A nanobody against the FAD assembly factor SdhE

The starting design was a 124-residue nanobody set against a largely helical face of SdhE, an FAD assembly factor from a gammaproteobacterium. All structures and effects on binding here are computational estimates, and none has been tested experimentally.

Target: MCPMTDVDKNKLRWRSRRGLLELDLLLVNFVDDGFDELSPNQQGHYRRLLEEEDPDLLSWFSRSTVAEDPDFQALVEHILLRVQP

Starting nanobody: QVQLVESGGSLVQPGGSLRLSCAASGRNLNLYTIGWFRQAPGKEREFVAAIRWVDGTTNYADSAKGRFTLSRDNTKNTVYLQMNSLKPDDTAVYYCAAWLILLLTLPSENAAYWGQGTQVTVSS

Backbone model:
């Protein structure tokens, strides 16, 4: 899997910043450390996930609710398990 | 992964002071709240105080307010609990714990990482 270019990574980091400190820390760190390890299919799921609304993202990543889309929920758990097994 | 090692527990007289340390190691400490819980013999573990690593925001249990102060040293990756005006009721094993700032807005026993504990005894 080829690493993203600096421009592409910066764009993804920009989209991952939601203006909510707690969520920003998690997602930006994931872009830096974990995104390249995802399969191309999972990378597409992450890009779609960033299109969701901030209250939904916060609710899923805080484990207050479970995402109905199984691709999103699998990705949410993947990201969380990297930092809290 | 995050590892936590407590130190500083000892025997102290009522009215005395003691500083506990929690040395944290691991990546991305900014993602975590680090805090103290305590457990006295025969009692349930209870929240004492917590600090968000990223911005230093603190939260204290009612029993700690005004007597205990939590701080951090970013260069040593260490959290300190300064305990003043100690009372016999403060006798307990004190545990350091860490949890993601996203998962909990309030202290929880669902912490991802725990230290081994340090004994504080307040007695004449």
């Amino acid at each position: 899997m080829c690493p993203m270019t600096d421009v592409d990574k910066n764009k993804l980091r920009w989209r991952s910043r939601r203006g909510l400190l707690e969520l920003d820390l998690l997602l930006v760190n994931f872009v830096d450390d974990g995104f390249d390890e995802l399969s191309p299919n999972q990378q597409g799921h992450y890009r779609r996930l960033l299109e969701e609304e901030d209250p939904d993202l916060l609710s899923w990543f805080s484990r207050s609710t479970v995402a109905e889309d199984p691709d999103f929920q699998a990705l949410v758990e993947h990201i969380l398990l990297r930092v809290q097994p | 992964q995050v590892q936590l090692v407590e130190s500083g527990g000892s025997l102290v007289q009522p009215g005395g002071s003691l500083r506990l340390s929690c040395a944290a190691s691991g990546r991305n400490l900014n993602l975590y709240t680090i805090g103290w819980f305590r457990q006295a013999p025969g009692k349930e573990r209870e929240f004492v105080a917590a600090i968000r690593w990223v911005d230093g925001t603190t939260n204290y249990a009612d029993s700690a307010k005004g007597r205990f102060t939590l701080s951090r040293d970013n260069t040593k990756n260490t959290v300190y609990l300064q305990m003043n005006s100690l009372k016999p009721d403060d006798t307990a094993v004190y545990y350091c714990a860490a949890w993601l700032i996203l998962l909990l807005t309030l202290p929880s026993e669902n912490a991802a990482y725990w230290g081994q504990g340090t004994q504080v005894t307040v007695s004449s």

Residues are numbered sequentially along each chain, without an antibody numbering scheme. In CDR1, Leu31 lay against the target's Leu25 and Val83, and Tyr32 hydrogen-bonded to the Val83 backbone. In CDR2, Arg52 formed a salt bridge with the target's Glu22, while Val54 met its Leu21 and Leu25. CDR3 residues 100 to 103 spread over the target's Glu22, Leu26, Phe61, Ser62, Val83 and Gln84. Each round altered the best design so far, called the template.

The first round put valine in place of Ile101 and lysine in place of Ala111, both in CDR3, and predicted binding was greatly improved. Val101 still rested on the target's Glu22, while Lys111 came near its similarly charged Arg63. The nanobody's Tyr113 gained contact with Gln84, as Leu100 lost its backbone hydrogen bond to that residue, Ala112 left it, and Leu103 left the target's Ser62. This rearrangement may explain the gain, though neither mutation can be credited alone. The variant became the template.

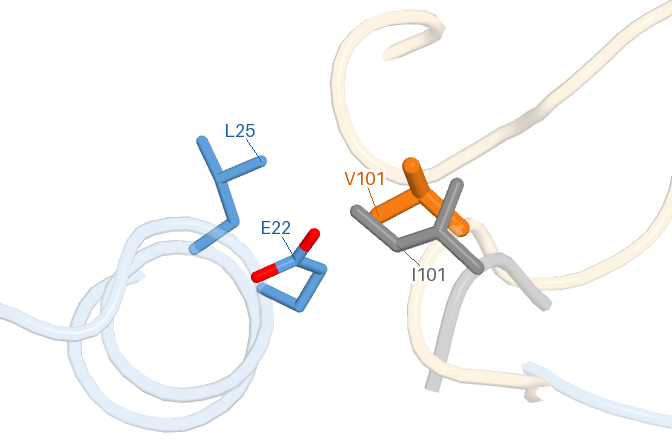
Valine in place of Ile101 near the target's Glu22 and Leu25, with the old side chain gray, the new one orange and target residues blue. In every panel, a dashed line is a polar contact in that particular model; the text counts only contacts that most of the models share.

Leucine in place of Val54, with isoleucine in place of Tyr113, ranked far lower. The original residues had covered the target's Leu21 and Leu25 and its Gln84 and Pro85, respectively. The variant had no reliable pose, and the two effects could not be separated.

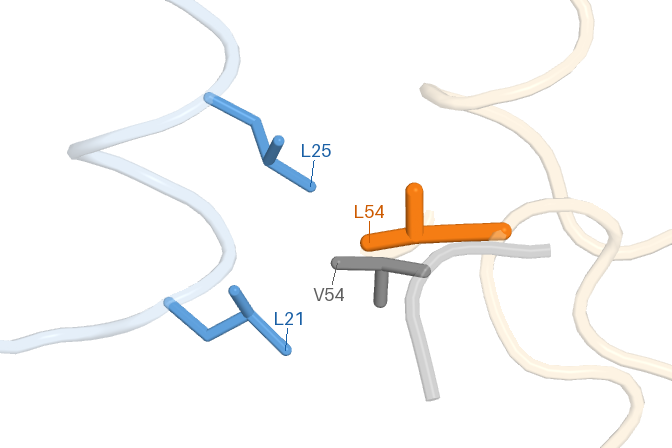
Leucine in place of Val54, beside the target's Leu21 and Leu25.

With tryptophan in place of Lys111, predicted binding was essentially unchanged. The indole lay against the target's Arg63 and Gln84, and the nanobody's Leu103 regained Ser62. Removing the like-charge pairing and adding contact brought no net benefit, so lysine stayed.

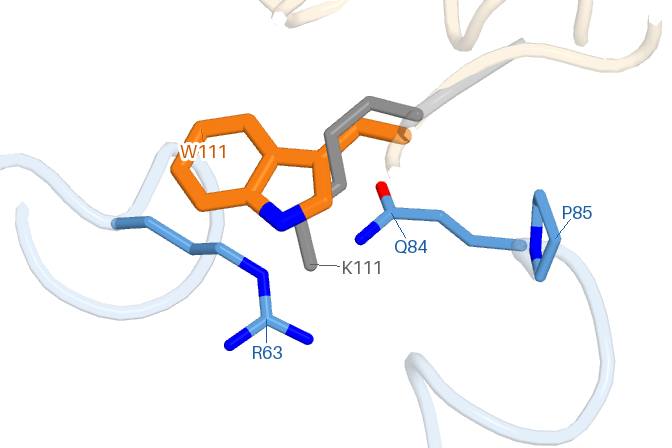
Tryptophan in place of Lys111, with the target's Arg63, Gln84 and Pro85.

Serine in place of Pro107, in CDR3, was predicted to diminish binding sharply. The proline had no lasting contact with SdhE, yet the variant could not be placed with confidence. Proline restricts the backbone, so it may have helped shape this template's loop.

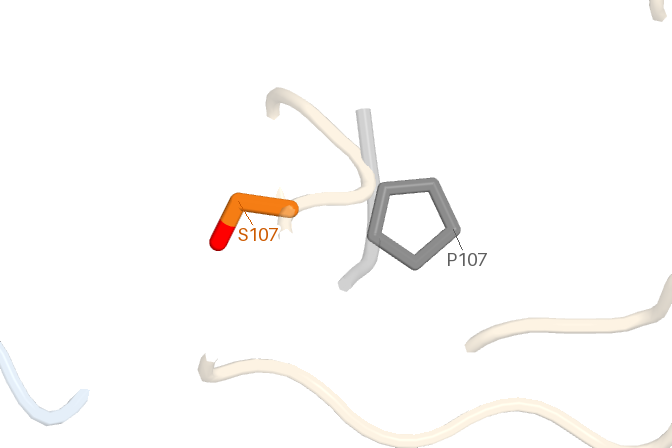
Serine in place of Pro107, overlaid on the earlier pose, with no target residue close enough to draw.

The fifth round combined lysine in place of Arg52 with tyrosine in place of Leu100, and the predicted effect was strongly negative. Lys52 preserved the salt bridge to the target's Glu22. Tyr100 kept the target's Val83 but exchanged Gln84 for Leu26 and Leu80, while the nanobody's Leu102 shifted from Leu26 to Leu58 and its Leu31 from Val83 to Leu26. The larger ring may have displaced these leucines, although the lysine could also have contributed.

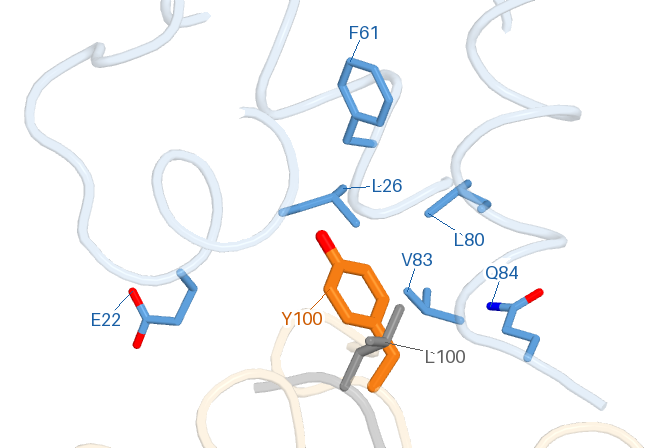
Tyrosine in place of Leu100, among target residues including Leu26, Leu80, Val83 and Gln84.

Arginine in place of Thr33, in CDR1, ranked about level with the template and was not kept. Neither side chain engaged SdhE consistently. Elsewhere, the nanobody's Asn28 gained a hydrogen bond to the target's Asp33, and Leu102 lost the target's Leu26.

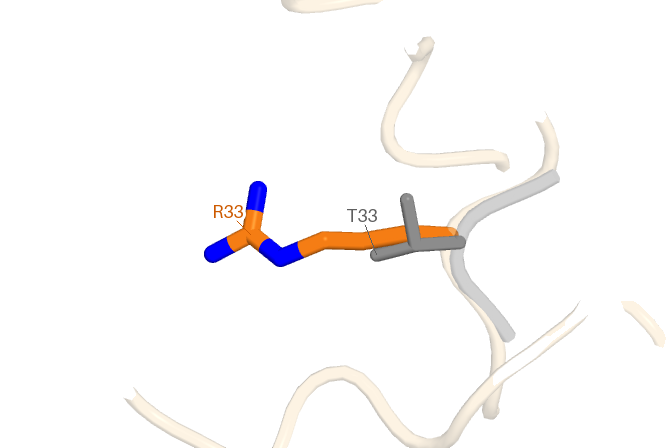
Arginine in place of Thr33, with no target residue close enough to draw.

Leucine in place of Tyr113 was predicted to destabilize the complex severely. The tyrosine had lain against the target's Gln84 and Pro85, and no dependable pose remained without it. A flat aromatic ring probably fits against proline in a way that leucine cannot.

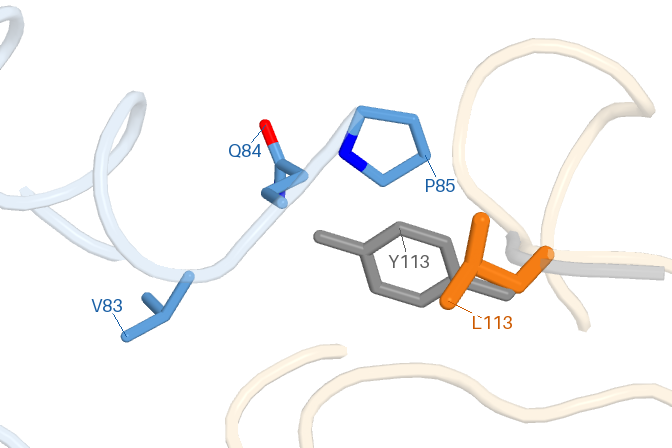
Leucine in place of Tyr113, overlaid on the earlier pose near the target's Val83, Gln84 and Pro85.

With valine in place of Tyr113, predicted binding was greatly reduced. The pose was again uncertain, suggesting that hydrophobicity alone could not replace tyrosine's reach and shape at the target's Gln84 and Pro85.

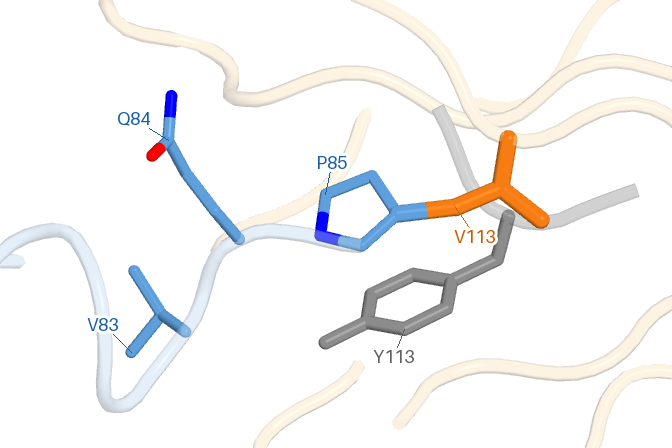
Valine in place of Tyr113, with the target's Val83, Gln84 and Pro85.

The ninth round put isoleucine in place of Val101 and proline in place of Lys111, and the variant ranked far lower. Ile101 still touched the target's Glu22, while Pro111 made no lasting contact. The starting contacts of the nanobody's Leu100, Leu103 and Ala112 returned, and Tyr113 left the target's Gln84 and Pro85. This reversal suggested that the tyrosine's placement mattered more than the restored contacts.

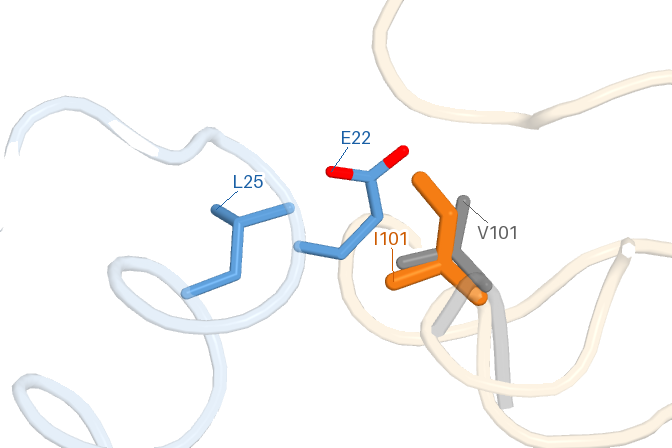
Isoleucine in place of Val101, near the target's Glu22 and Leu25.

Asparagine in place of Leu102, together with glycine in place of Ala112, was predicted to diminish binding greatly. Leu102 had sat among the target's Glu22, Leu26 and Ser62, whereas Ala112 only grazed its Pro85. No trustworthy pose emerged, perhaps because the amide suited that partly hydrophobic site poorly or because glycine loosened the loop.

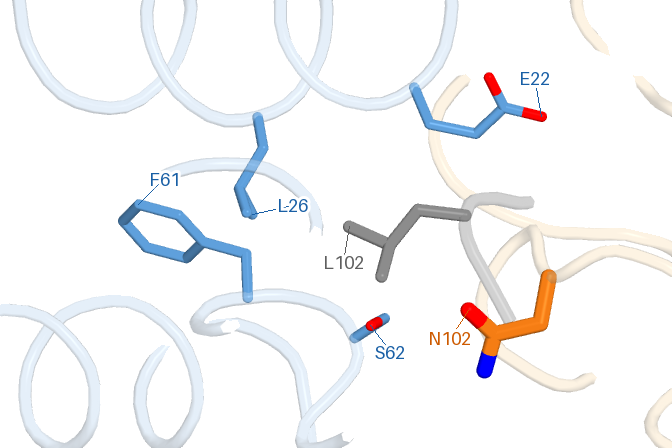
Asparagine in place of Leu102, with the target's Glu22, Leu26, Phe61 and Ser62.

For leucine in place of Val54 paired with methionine in place of Leu104, the predicted effect was strongly negative. Leu54 still met the target's Leu21 and Leu25, Met104 lost a marginal contact with its Ser64, and the nanobody's Asn28 gained the target's Asn29. These small differences did not explain the decline.

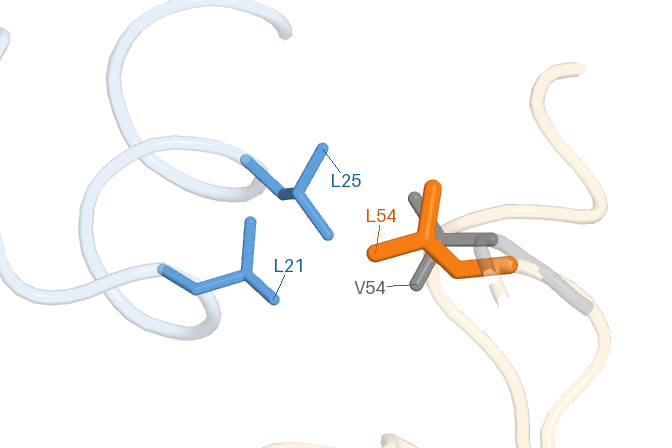
Leucine in place of Val54, shown with the target's Leu21 and Leu25.

Alanine in place of Ser108, in CDR3, was predicted to boost binding. Neither residue touched SdhE consistently, so any benefit was presumably indirect, perhaps through the loop's preferred conformation. This variant became the template.

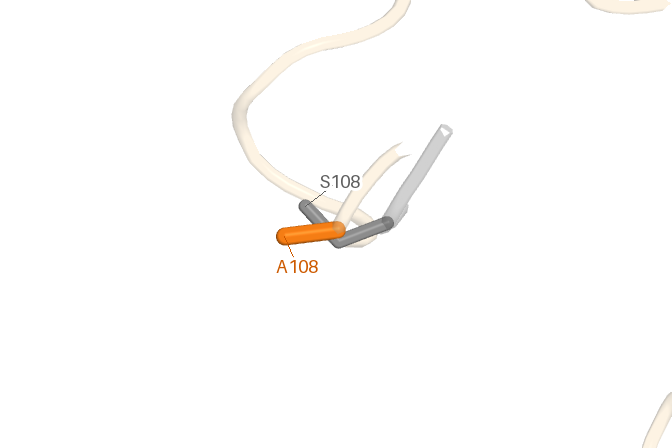
Alanine in place of Ser108, with no target residue close enough to draw.

Valine in place of Tyr32, with phenylalanine in place of Tyr113, ranked far lower. The nanobody adopted a different pose. Val32 met the target's Leu25, without the former hydrogen bond to the Val83 backbone, and Phe113 moved from Gln84 and Pro85 to the target's Arg17, Leu21, Asp24, Leu25 and Val28. Both mutations removed a hydroxyl, and either might have released the original arrangement.

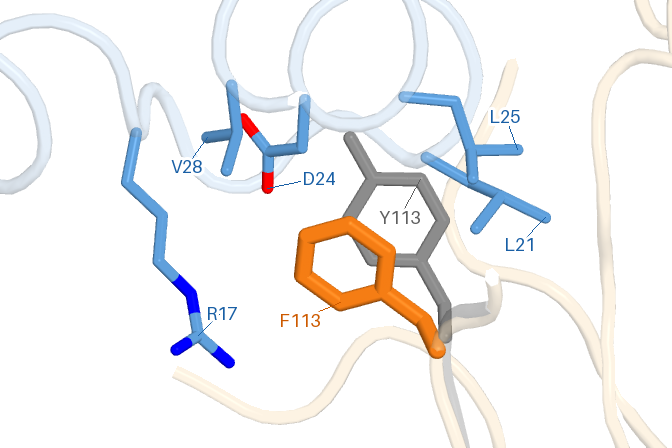
Phenylalanine in place of Tyr113 near the target's Arg17, Leu21, Asp24, Leu25 and Val28, with the old binder overlaid on the new pose.

The fourteenth round put proline in place of Leu104 and serine in place of Pro107, and predicted binding was improved. Neither position had lasting target contact before or after. Ser107 had fared badly alone, so the new proline may have supplied the backbone restraint lost at 107, although Ala108 was now also present. Both mutations entered the template.

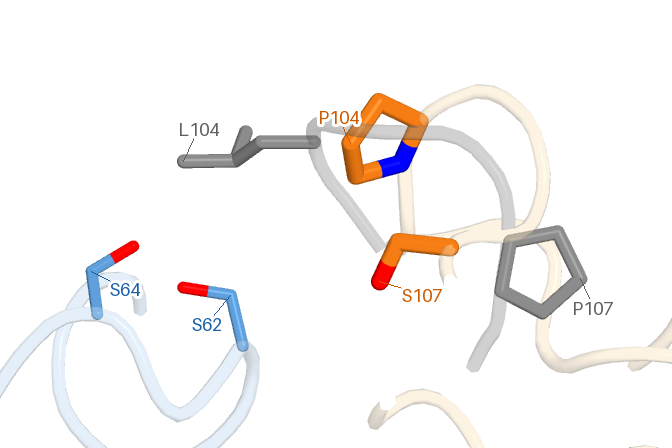
Proline in place of Leu104 and serine in place of Pro107, with the target's Ser62 and Ser64.

Tyrosine in place of Leu102 was predicted to destabilize the complex markedly. Leucine had nestled among the target's Glu22, Leu26, Phe61 and Ser62, and the variant had no reliable pose. The ring was plausibly too bulky for this site.

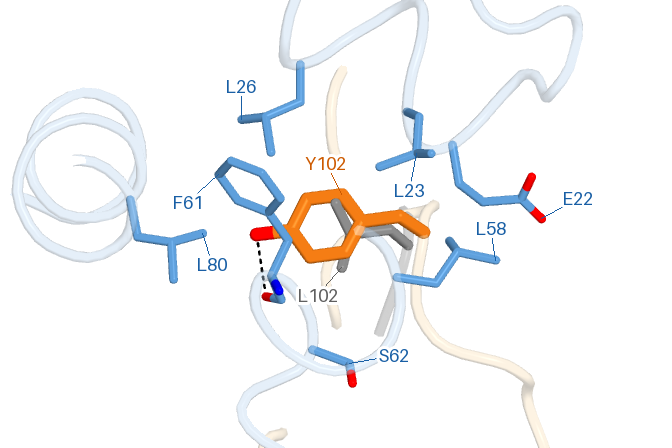
Tyrosine in place of Leu102, among target residues including Glu22, Leu26, Phe61 and Ser62.

Lysine in place of Leu102 ranked far lower, with no secure placement. Although the target's Glu22 offered an opposite charge, lysine probably could not replace leucine's nonpolar fit against Leu26 and Phe61.

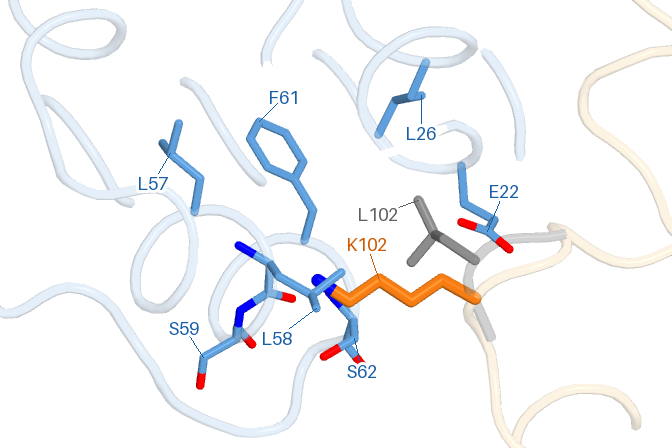
Lysine in place of Leu102, overlaid on the earlier pose near the target's Glu22, Leu26, Phe61 and Ser62.

With phenylalanine in place of Asn28 and glutamate in place of Leu100, predicted binding was sharply reduced. Asn28 had hydrogen-bonded to the target's Asn29, and Leu100 had covered its Val83 and Gln84. The pose became uncertain, possibly from losing that bond, from placing a charge on a nonpolar surface, or both.

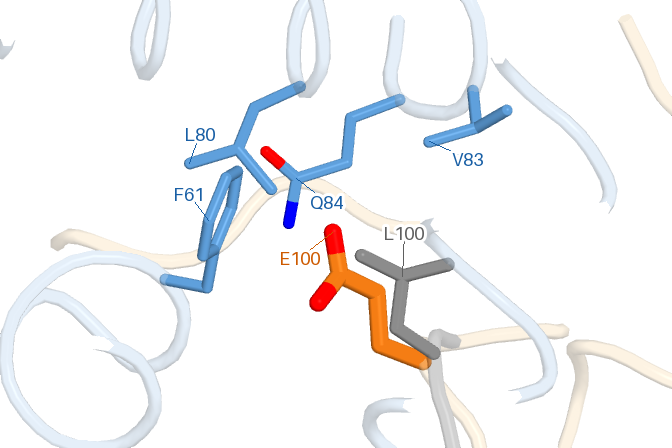
Glutamate in place of Leu100, overlaid on the earlier pose near the target's Phe61, Leu80, Val83 and Gln84.

The best design was therefore that of the fourteenth round, carrying Val101, Pro104, Ser107, Ala108 and Lys111. It ranked far higher than the start, and its interface was modeled with confidence.

Final nanobody: QVQLVESGGSLVQPGGSLRLSCAASGRNLNLYTIGWFRQAPGKEREFVAAIRWVDGTTNYADSAKGRFTLSRDNTKNTVYLQMNSLKPDDTAVYYCAAWLVLLPTLSAENKAYWGQGTQVTVSS

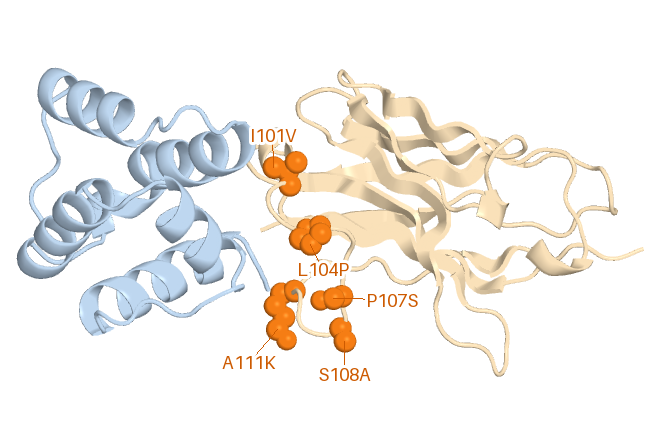
The final complex, with the target pale blue, the nanobody pale orange and the side chains that differ from the start as orange spheres.

The predictions favored a binder with leucine at 102 against the target's Leu26 and Phe61, and tyrosine at 113 along its Val83, Gln84 and Pro85. The best design also covered the target's Leu21, Leu25 and Val83 with the aliphatic Leu31, Val54 and Leu100, and set the small Val101 against Glu22. Its polar contacts paired the binder's Arg52 with Glu22, Arg27 with Asp33, Asn28 with Asn29, and Tyr32 with the Val83 backbone, though none was tested in isolation. Position 111 accepted lysine or tryptophan, and position 33 threonine or arginine. Away from the interface, the models preferred Ala108 and the pairing of Pro104 with Ser107. They disfavored tyrosine or lysine at 102, aliphatic residues at 113, and removing Pro107 on its own. Less certainly, since other mutations accompanied them, they argued against leucine at 54 and an aromatic or acidic residue at 100.